Fitting an antibody to an HdeA/HdeB family protein

How does an antibody grip a surface that is oily in one place and charged in the next? This site, on an HdeA/HdeB family protein from an unclassified Bosea, poses that problem. Its helices and an adjoining loop mix hydrophobic side chains, charges and exposed backbone, and burying a polar group without a partner costs energy.

The target sequence: MPSSADRRSLPLAFAFLAALSASDLSPVAAQPAPSKRNWADEKCVRYGRGWSEALKRFGQAGLGPQFLARHDAFLASGCSGAHDVCARSAEELKMANIMVIVAMNAGMASTFPPFACPK

The starting antibody Fv: VH: EVQLQQSGAELVRAGSSVKMSCKASGYTSDIYNINWVKQRPGQGLEWIGYISIREGYTKYNEKFKGKTTLTVDKSSSTAYMQLRSLTSEDSAVYFCARLVAPFFDEYYAYWGQGTTLTVSS VL: DIQMTQTTSSLSASLGDRVTISCRASQDVLNLLNWYQQKPDGTVSLLIYYASNLASGVPSRFSGSGSGTDYSLTISNLEQEDIATYFCQQFVSLTLTFGGGTKLEIK

The two are predicted to dock like this:
Amino acid sequence: MPSSADRRSLPLAFAFLAALSASDLSPVAAQPAPSKRNWADEKCVRYGRGWSEALKRFGQAGLGPQFLARHDAFLASGCSGAHDVCARSAEELKMANIMVIVAMNAGMASTFPPFACPK
Amino acid sequence: EVQLQQSGAELVRAGSSVKMSCKASGYTSDIYNINWVKQRPGQGLEWIGYISIREGYTKYNEKFKGKTTLTVDKSSSTAYMQLRSLTSEDSAVYFCARLVAPFFDEYYAYWGQGTTLTVSS
Amino acid sequence: DIQMTQTTSSLSASLGDRVTISCRASQDVLNLLNWYQQKPDGTVSLLIYYASNLASGVPSRFSGSGSGTDYSLTISNLEQEDIATYFCQQFVSLTLTFGGGTKLEIK
């Protein structure tokens, strides 16, 4: 399908739209995806799915309310928030390690997960 | 179907370097990293490290940290592994692989066919 | 590093047999354990993920079991195409490690 906007702007007179049926009439050209493609958002979506799966598989036993709340806040920020999810218990350290592996398997840096303790 | 195509066999002299490639083709949207694995003849599998295709971040097995350099050409979805200061201990088949990503629906792995490296005196 | 041990390096069995291949980890791997098959031509493919789940396209005669540090791969009704080397692999730690492999031959 031809680009109809360009036809209106051209100095050429309007042609009829009789040629609507050919593949050269793409409704959107074979262009890059719209500007909505965002690796940062994709990382956060994938990381959040991994977090949900890890909680489902391993449960929340031994994960403190602050640990969970700070991780939820990180996800809610679109993974752009503070890295302040402090793992202290054995179960929290295990979950943090699992989530680093999950992130790396999804193509993220090992530092993408928000695990850090205050100094 | 996703395929990891590795570069061909290499015969190189001890002391030199070699660079081999791993290109992802087919539907590659679920290939976010490439792992490298060494297999000496008649031996098991040894993880070398991984590289993120999109960001170039790496993680190495400490055993290989001074031996290997992993790089990526993001635009071609091609990962590279360079081995330096080659010795006979480096003679092996080297695989690239997308290993299991233990998220929700991503329970599959893709392995390249392997690149045979022979290091001669 | 987590050491993965397959104490049986080579195993011979007859067609139709039930074969069990063992894998022991030096610490709990939380069922984050895979089994791979390497055919004689060198081709490697996934058989089992999460210790017990069958990968897509893998025949149902393969099964995985275990927990903690002790895991097993079972082939029930061994077929000729099952000639291969079988590796376990943990992914609970950042340094991924494999078992030494168990080569299966058919008599």

Residues are numbered sequentially along each chain. Every complex here is a model, and every binding outcome is a prediction drawn from it rather than a measurement. Each step is compared with the parent, the best design so far.

Heavy-chain F104 only grazes target R46, R49 and G50. What does F104T do?

Result: Computed binding is about level, and the parent stays. Threonine makes no steady contact and the pose shifts. The ring seems to contribute little in this starting arrangement.

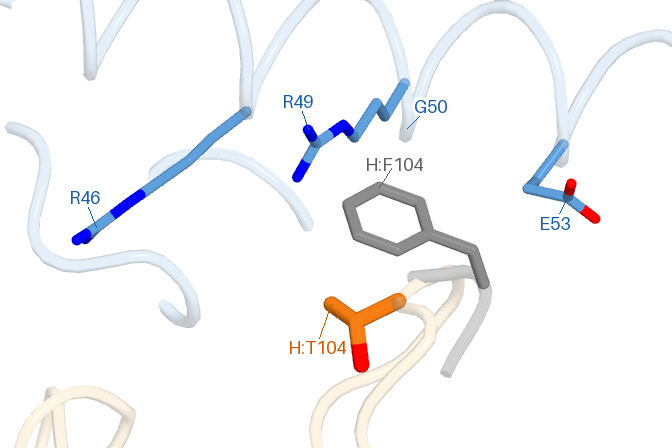
Heavy-chain F104T near target R46, R49, G50 and E53, with the old side chain gray, the new one orange and target residues blue. Only one of the repeated predictions is pictured each time, with dashes for its possible hydrogen bonds; the text follows the consensus of the predictions, so the two can differ.

Heavy-chain S52 lies against target G107 and hydrogen-bonds to its backbone, while heavy-chain R54 rests on target W39. What follows from S52E/R54Q?

Result: Predicted affinity falls. Both new residues touch target W39, but the pose moves, losing the serine's hydrogen bond and a salt bridge from heavy-chain E106 to target R46. Glutamate may suit this spot beside the backbone poorly, though the two effects cannot be separated.

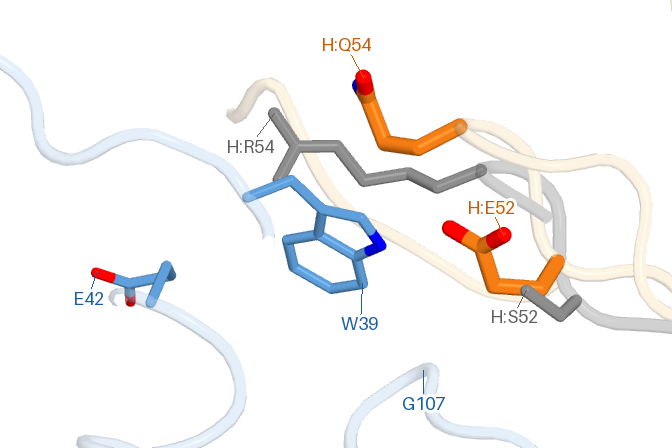
Heavy-chain S52E/R54Q with target W39, E42 and G107.

Heavy-chain E55 hydrogen-bonds to target W39, forms a salt bridge with target K43 and leans on both. How does E55L fare?

Result: It is predicted to be severely damaging, and the model finds no reliable placement for the antibody. Leucine can neither accept a hydrogen bond nor balance lysine's charge, which probably explains the loss.

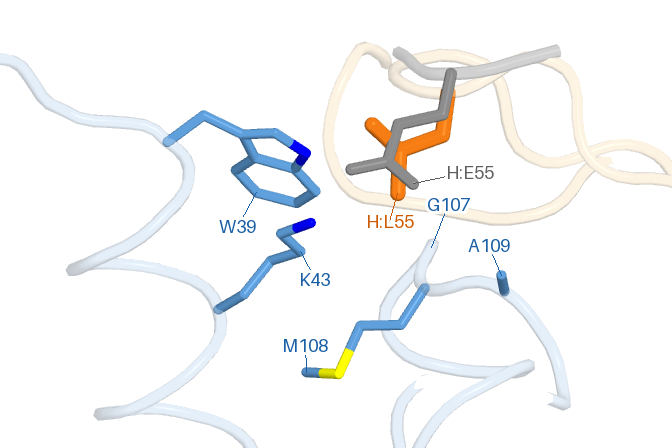
Heavy-chain E55L laid onto the parent's pose, near target W39, K43 and G107.

Heavy-chain F103 covers target G50 and V102, light-chain L30 meets target F58 and K94, and light-chain F91 brushes target I101. What about heavy-chain F103H with light-chain L30I/F91S?

Result: Computed binding goes down. Histidine merely skims target E53, isoleucine trades target F58 for I98, and serine still brushes target I101. Lost hydrophobic cover is a plausible cause, but no single replacement can be blamed.

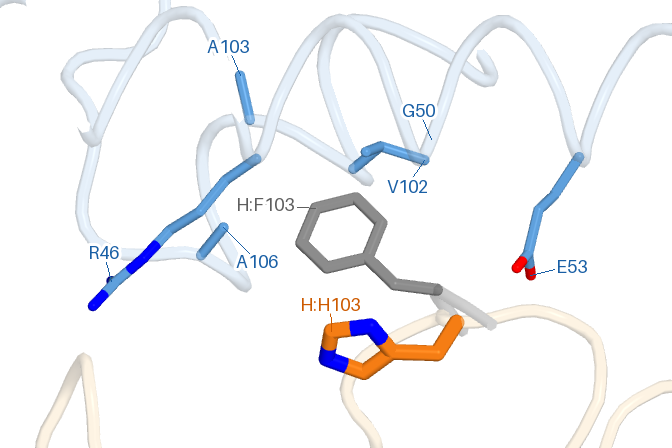
Heavy-chain F103H near target G50, E53 and V102.

Heavy-chain Y32 lies against target W39, R46 and A106 and hydrogen-bonds to target E42 and R46. Heavy-chain S52 bonds to the target G107 backbone. What happens with Y32G/S52V?

Result: The pair is predicted to be tolerated, and the parent stays. Glycine makes little contact, while valine still sits on target G107. In the shifted pose, heavy-chain V100 reaches target N105 and light-chain L32 reaches target I98, perhaps offsetting the losses.

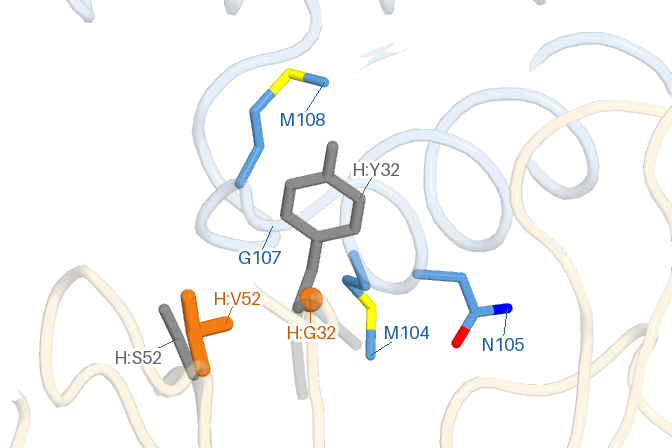
Heavy-chain Y32G/S52V near target N105 and G107, with the parent laid onto the new pose.

Heavy-chain Y57 rests on target A109. What does Y57N bring?

Result: Predicted affinity hardly moves, so the tyrosine remains. Asparagine keeps that contact and adds a hydrogen bond to the target M108 backbone, possibly an even trade for the ring's surface.

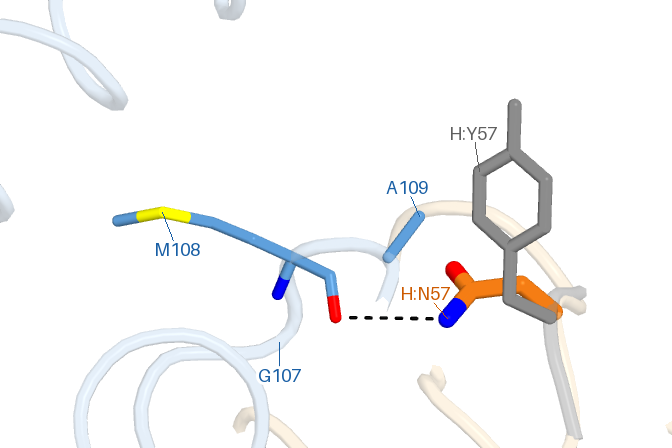
Heavy-chain Y57N beside target G107, M108 and A109.

Heavy-chain E55 engages target W39 and K43, and heavy-chain F103 covers target G50 and V102. How does E55D/F103V compare?

Result: It is predicted to weaken binding. The pose shifts, and aspartate keeps the hydrogen bond to target W39 but loses the salt bridge, perhaps for lack of reach. Valine touches target E53 and V102 but leaves G50. Either shortening could be responsible.

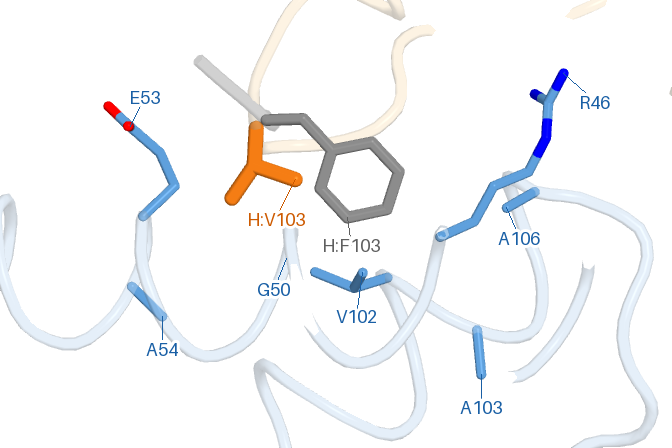
Heavy-chain F103V near target G50, E53 and V102.

What if F103Q alone replaces the heavy-chain ring over target G50 and V102?

Result: Computed binding drops. Glutamine retains only target V102, although neighboring heavy-chain F104 moves onto target G50. Glycine leaves a flat patch on a helix, and a large nonpolar ring probably covers it better than glutamine, histidine or valine.

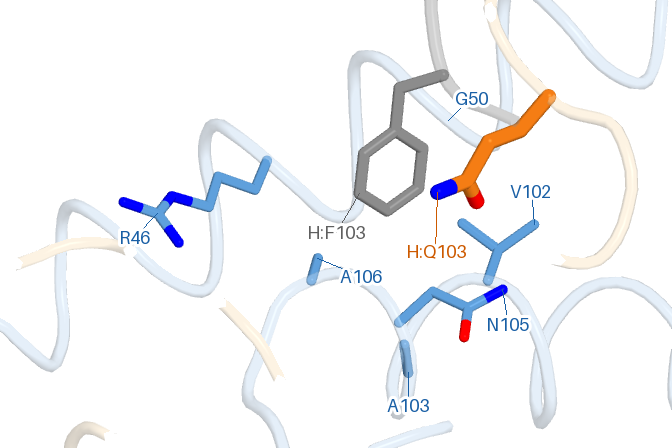
Heavy-chain F103Q near target G50, V102 and A106.

Heavy-chain V100 has no lasting contact with the target. What comes of V100A?

Result: Predicted affinity rises, and this design becomes the parent. Alanine just brushes target N105, and heavy-chain S52 loses its backbone hydrogen bond. These contacts do not explain the gain. A smaller side chain may let the loop settle differently, since heavy-chain F104 now lies extensively against the target.

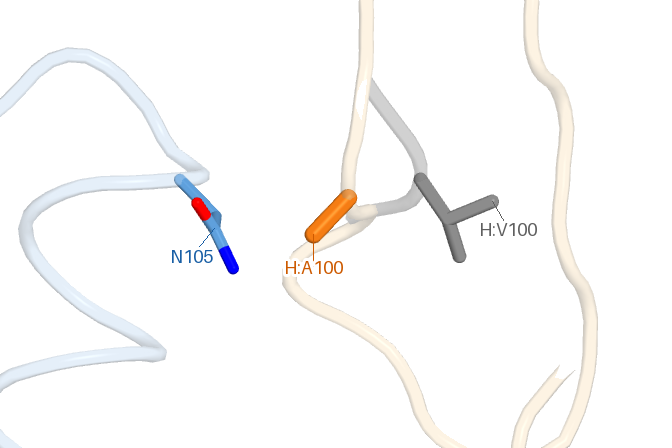
Heavy-chain V100A beside target N105.

Heavy-chain E55 still holds target W39 and K43, heavy-chain Y57 rests on target A109, and heavy-chain A101 grazes target N105. What does E55W/Y57L/A101S do?

Result: Computed binding falls sharply, with no trustworthy model of the complex. Losing the carboxylate is the leading suspect, given E55L, but the other replacements may contribute.

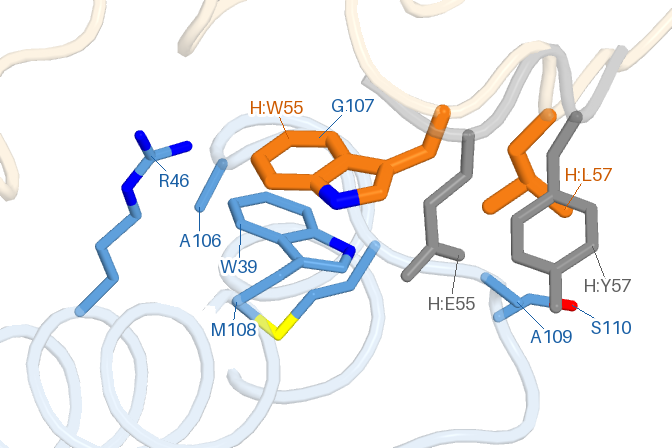
Heavy-chain E55W/Y57L laid onto the parent's pose, near target W39, G107 and A109.

Heavy-chain P102 sits against target N105 and A106. What is the effect of P102L?

Result: It is predicted to be tolerated without a clear gain, so the parent stands. The pose shifts, and leucine meets target V102 as heavy-chain F104 leaves it. One hydrophobic contact apparently substitutes for another.

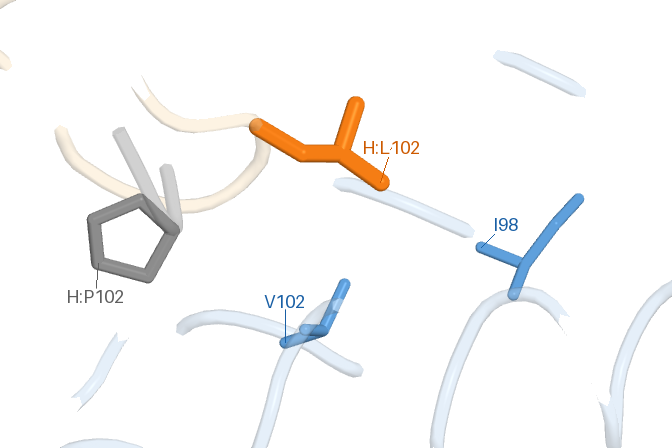
Heavy-chain P102L near target I98 and V102, with the parent laid onto the new pose.

Heavy-chain F104 spans target E53, A54, R57, F58 and V102. Its backbone and that of heavy-chain D105 hydrogen-bond to target E53, though the aspartate brings a like charge close. Light-chain Y50 lies on target R57. How does heavy-chain F104Y/D105E with light-chain Y50V fare?

Result: It is predicted to weaken binding greatly. In a shifted pose, the new tyrosine only skims target R49 and G50, and the glutamate and valine have no steady partners. Losing so much contact along one helix is the likely cause, with each replacement's share unknown.

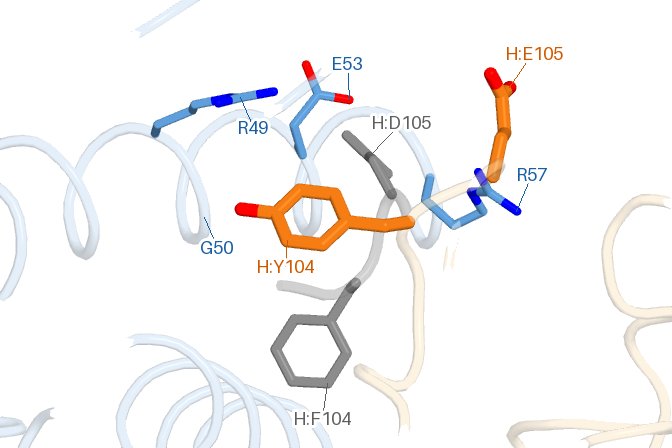
Heavy-chain F104Y/D105E near target R49, G50, E53 and R57, with the parent laid onto the new pose.

Heavy-chain I31 has no steady partner, heavy-chain N33 hydrogen-bonds to the target M104 backbone, and heavy-chain P102 meets target N105 and A106. What happens with I31K/N33S/P102L?

Result: The set is predicted to be advantageous and is carried forward. The pose shifts. Lysine lies against target W39, forms a salt bridge with target E42 and hydrogen-bonds through its backbone to target R46. Serine bonds to the backbone of target M104 and G107, while leucine grazes target V102. Heavy-chain Y50 also gains hydrogen bonds to the target loop's backbone. P102L alone changed little, so the new polar pairings may matter more, though neither I31K nor N33S is tested alone.

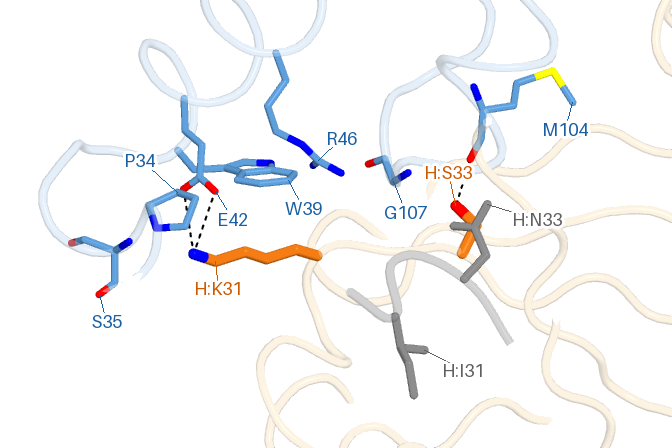
Heavy-chain I31K/N33S with target W39, E42, R46, M104 and G107.

Heavy-chain S33 bonds to the backbone of target M104 and G107. Heavy-chain F104 now nestles among target Y47, G50, V102, A103, A106 and M108, and light-chain L94 touches target N97, V100 and I101. What about heavy-chain S33Y/F104I with light-chain L94P?

Result: Computed binding goes down. Tyrosine rests on target N105 without the serine's hydrogen bonds, and isoleucine reaches only target R46. Proline keeps the leucine's partners, so the heavy-chain replacements look the likelier causes.

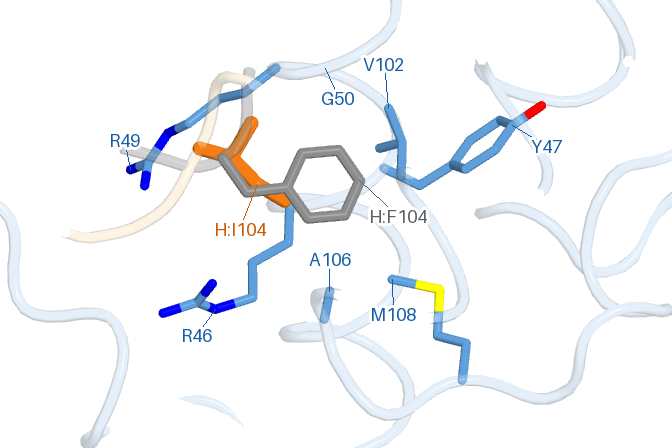
Heavy-chain F104I near target R46, Y47, G50, V102 and M108.

Light-chain L30 contacts target F58 and K94. What does L30Y change?

Result: Predicted affinity stays about the same, and leucine is retained. Tyrosine keeps only target K94, while the backbone of light-chain V92 gains a hydrogen bond to target N97. The extra bulk seems to offer no net benefit.

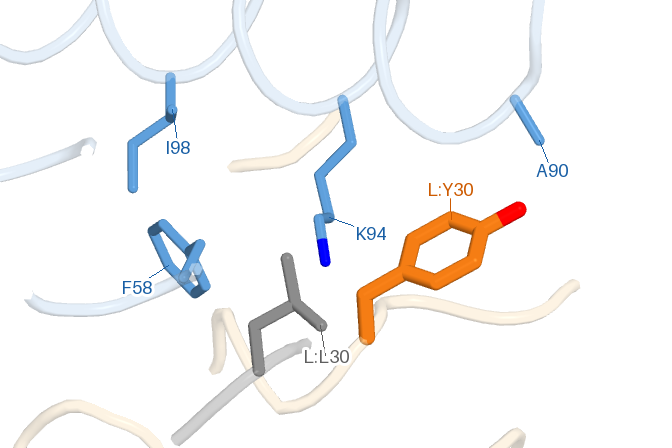
Light-chain L30Y near target F58, K94 and I98.

Besides the contacts of light-chain L30 with target F58 and K94, light-chain N31 brushes target R57. How does L30A/N31M compare?

Result: This pair is predicted to be tolerated, leaving the parent in place. Alanine touches target K94, and methionine finds no steady partner. A new salt bridge from light-chain D28 to target K94 may compensate for lost packing.

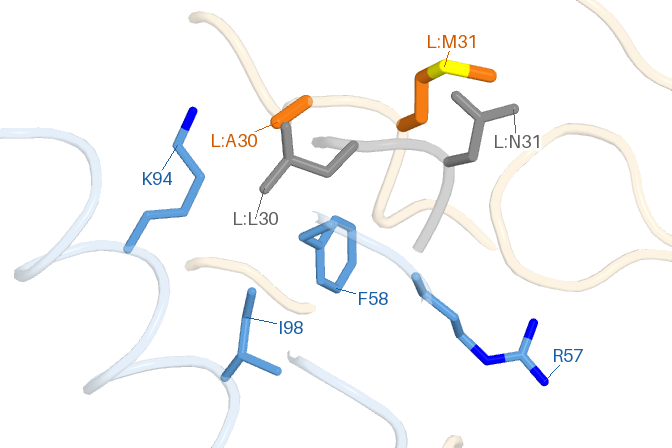
Light-chain L30A/N31M near target R57, F58 and K94.

Light-chain F91 lies against target I101, which light-chain S93 barely reaches. What follows from F91T/S93M?

Result: It is predicted to strengthen binding and becomes the parent. Threonine only skims target I101, but methionine lies along target N97. Light-chain L94 regains target M104, and heavy-chain L102 settles onto target V102. The gain may reflect this repacking, and neither replacement can claim it alone.

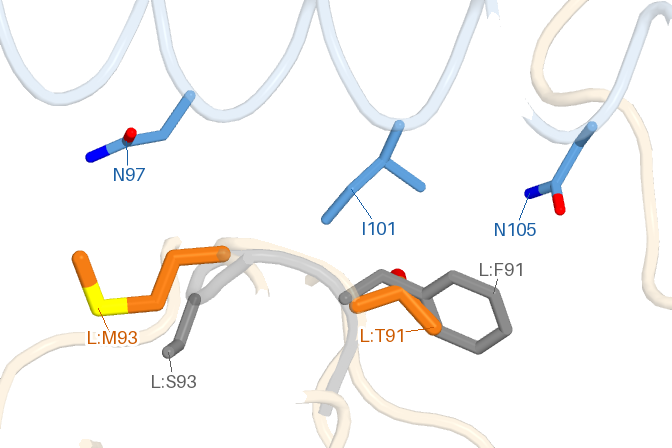
Light-chain F91T/S93M with target N97, I101 and N105.

The best design overall carries heavy-chain I31K/N33S/V100A/P102L and light-chain F91T/S93M. Its interface is modeled with confidence, and its predicted binding is far stronger than at the start.

Its sequence: VH: EVQLQQSGAELVRAGSSVKMSCKASGYTSDKYSINWVKQRPGQGLEWIGYISIREGYTKYNEKFKGKTTLTVDKSSSTAYMQLRSLTSEDSAVYFCARLAALFFDEYYAYWGQGTTLTVSS VL: DIQMTQTTSSLSASLGDRVTISCRASQDVLNLLNWYQQKPDGTVSLLIYYASNLASGVPSRFSGSGSGTDYSLTISNLEQEDIATYFCQQTVMLTLTFGGGTKLEIK

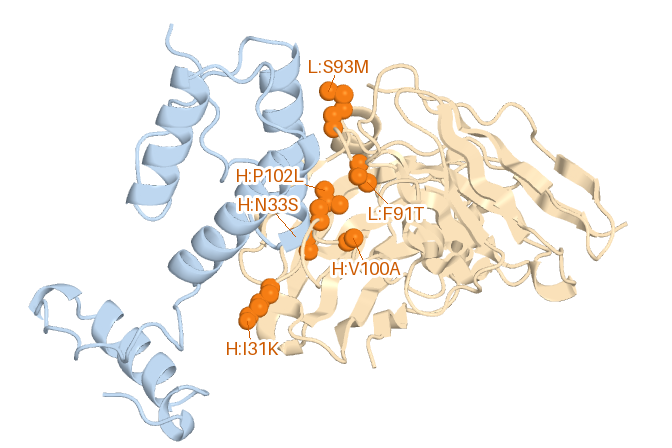
The final complex, with the target pale blue, the binder pale orange and side chains that differ from the start shown as orange spheres.

What, then, does this target want? The predictions most clearly favor glutamate at heavy-chain 55, serving target W39 and K43, and phenylalanine at heavy-chain 103, covering target G50 and V102. They also favor a small alanine at heavy-chain 100. As a group with leucine at heavy-chain 102, they favor lysine at heavy-chain 31 opposite target E42 and a small hydrogen-bonding residue at heavy-chain 33 beside the target backbone.

On the light chain, the models favor threonine at 91 together with methionine at 93, next to a leucine at 94 that covers target V100, I101 and M104. Light-chain 30 and heavy-chain 57 appear more forgiving. The predictions argue against hydrophobic replacements at heavy-chain 55 and smaller or polar ones at heavy-chain 103. They also suggest caution at heavy-chain 104, whose ring looks dispensable in one pose and is extensively packed in others.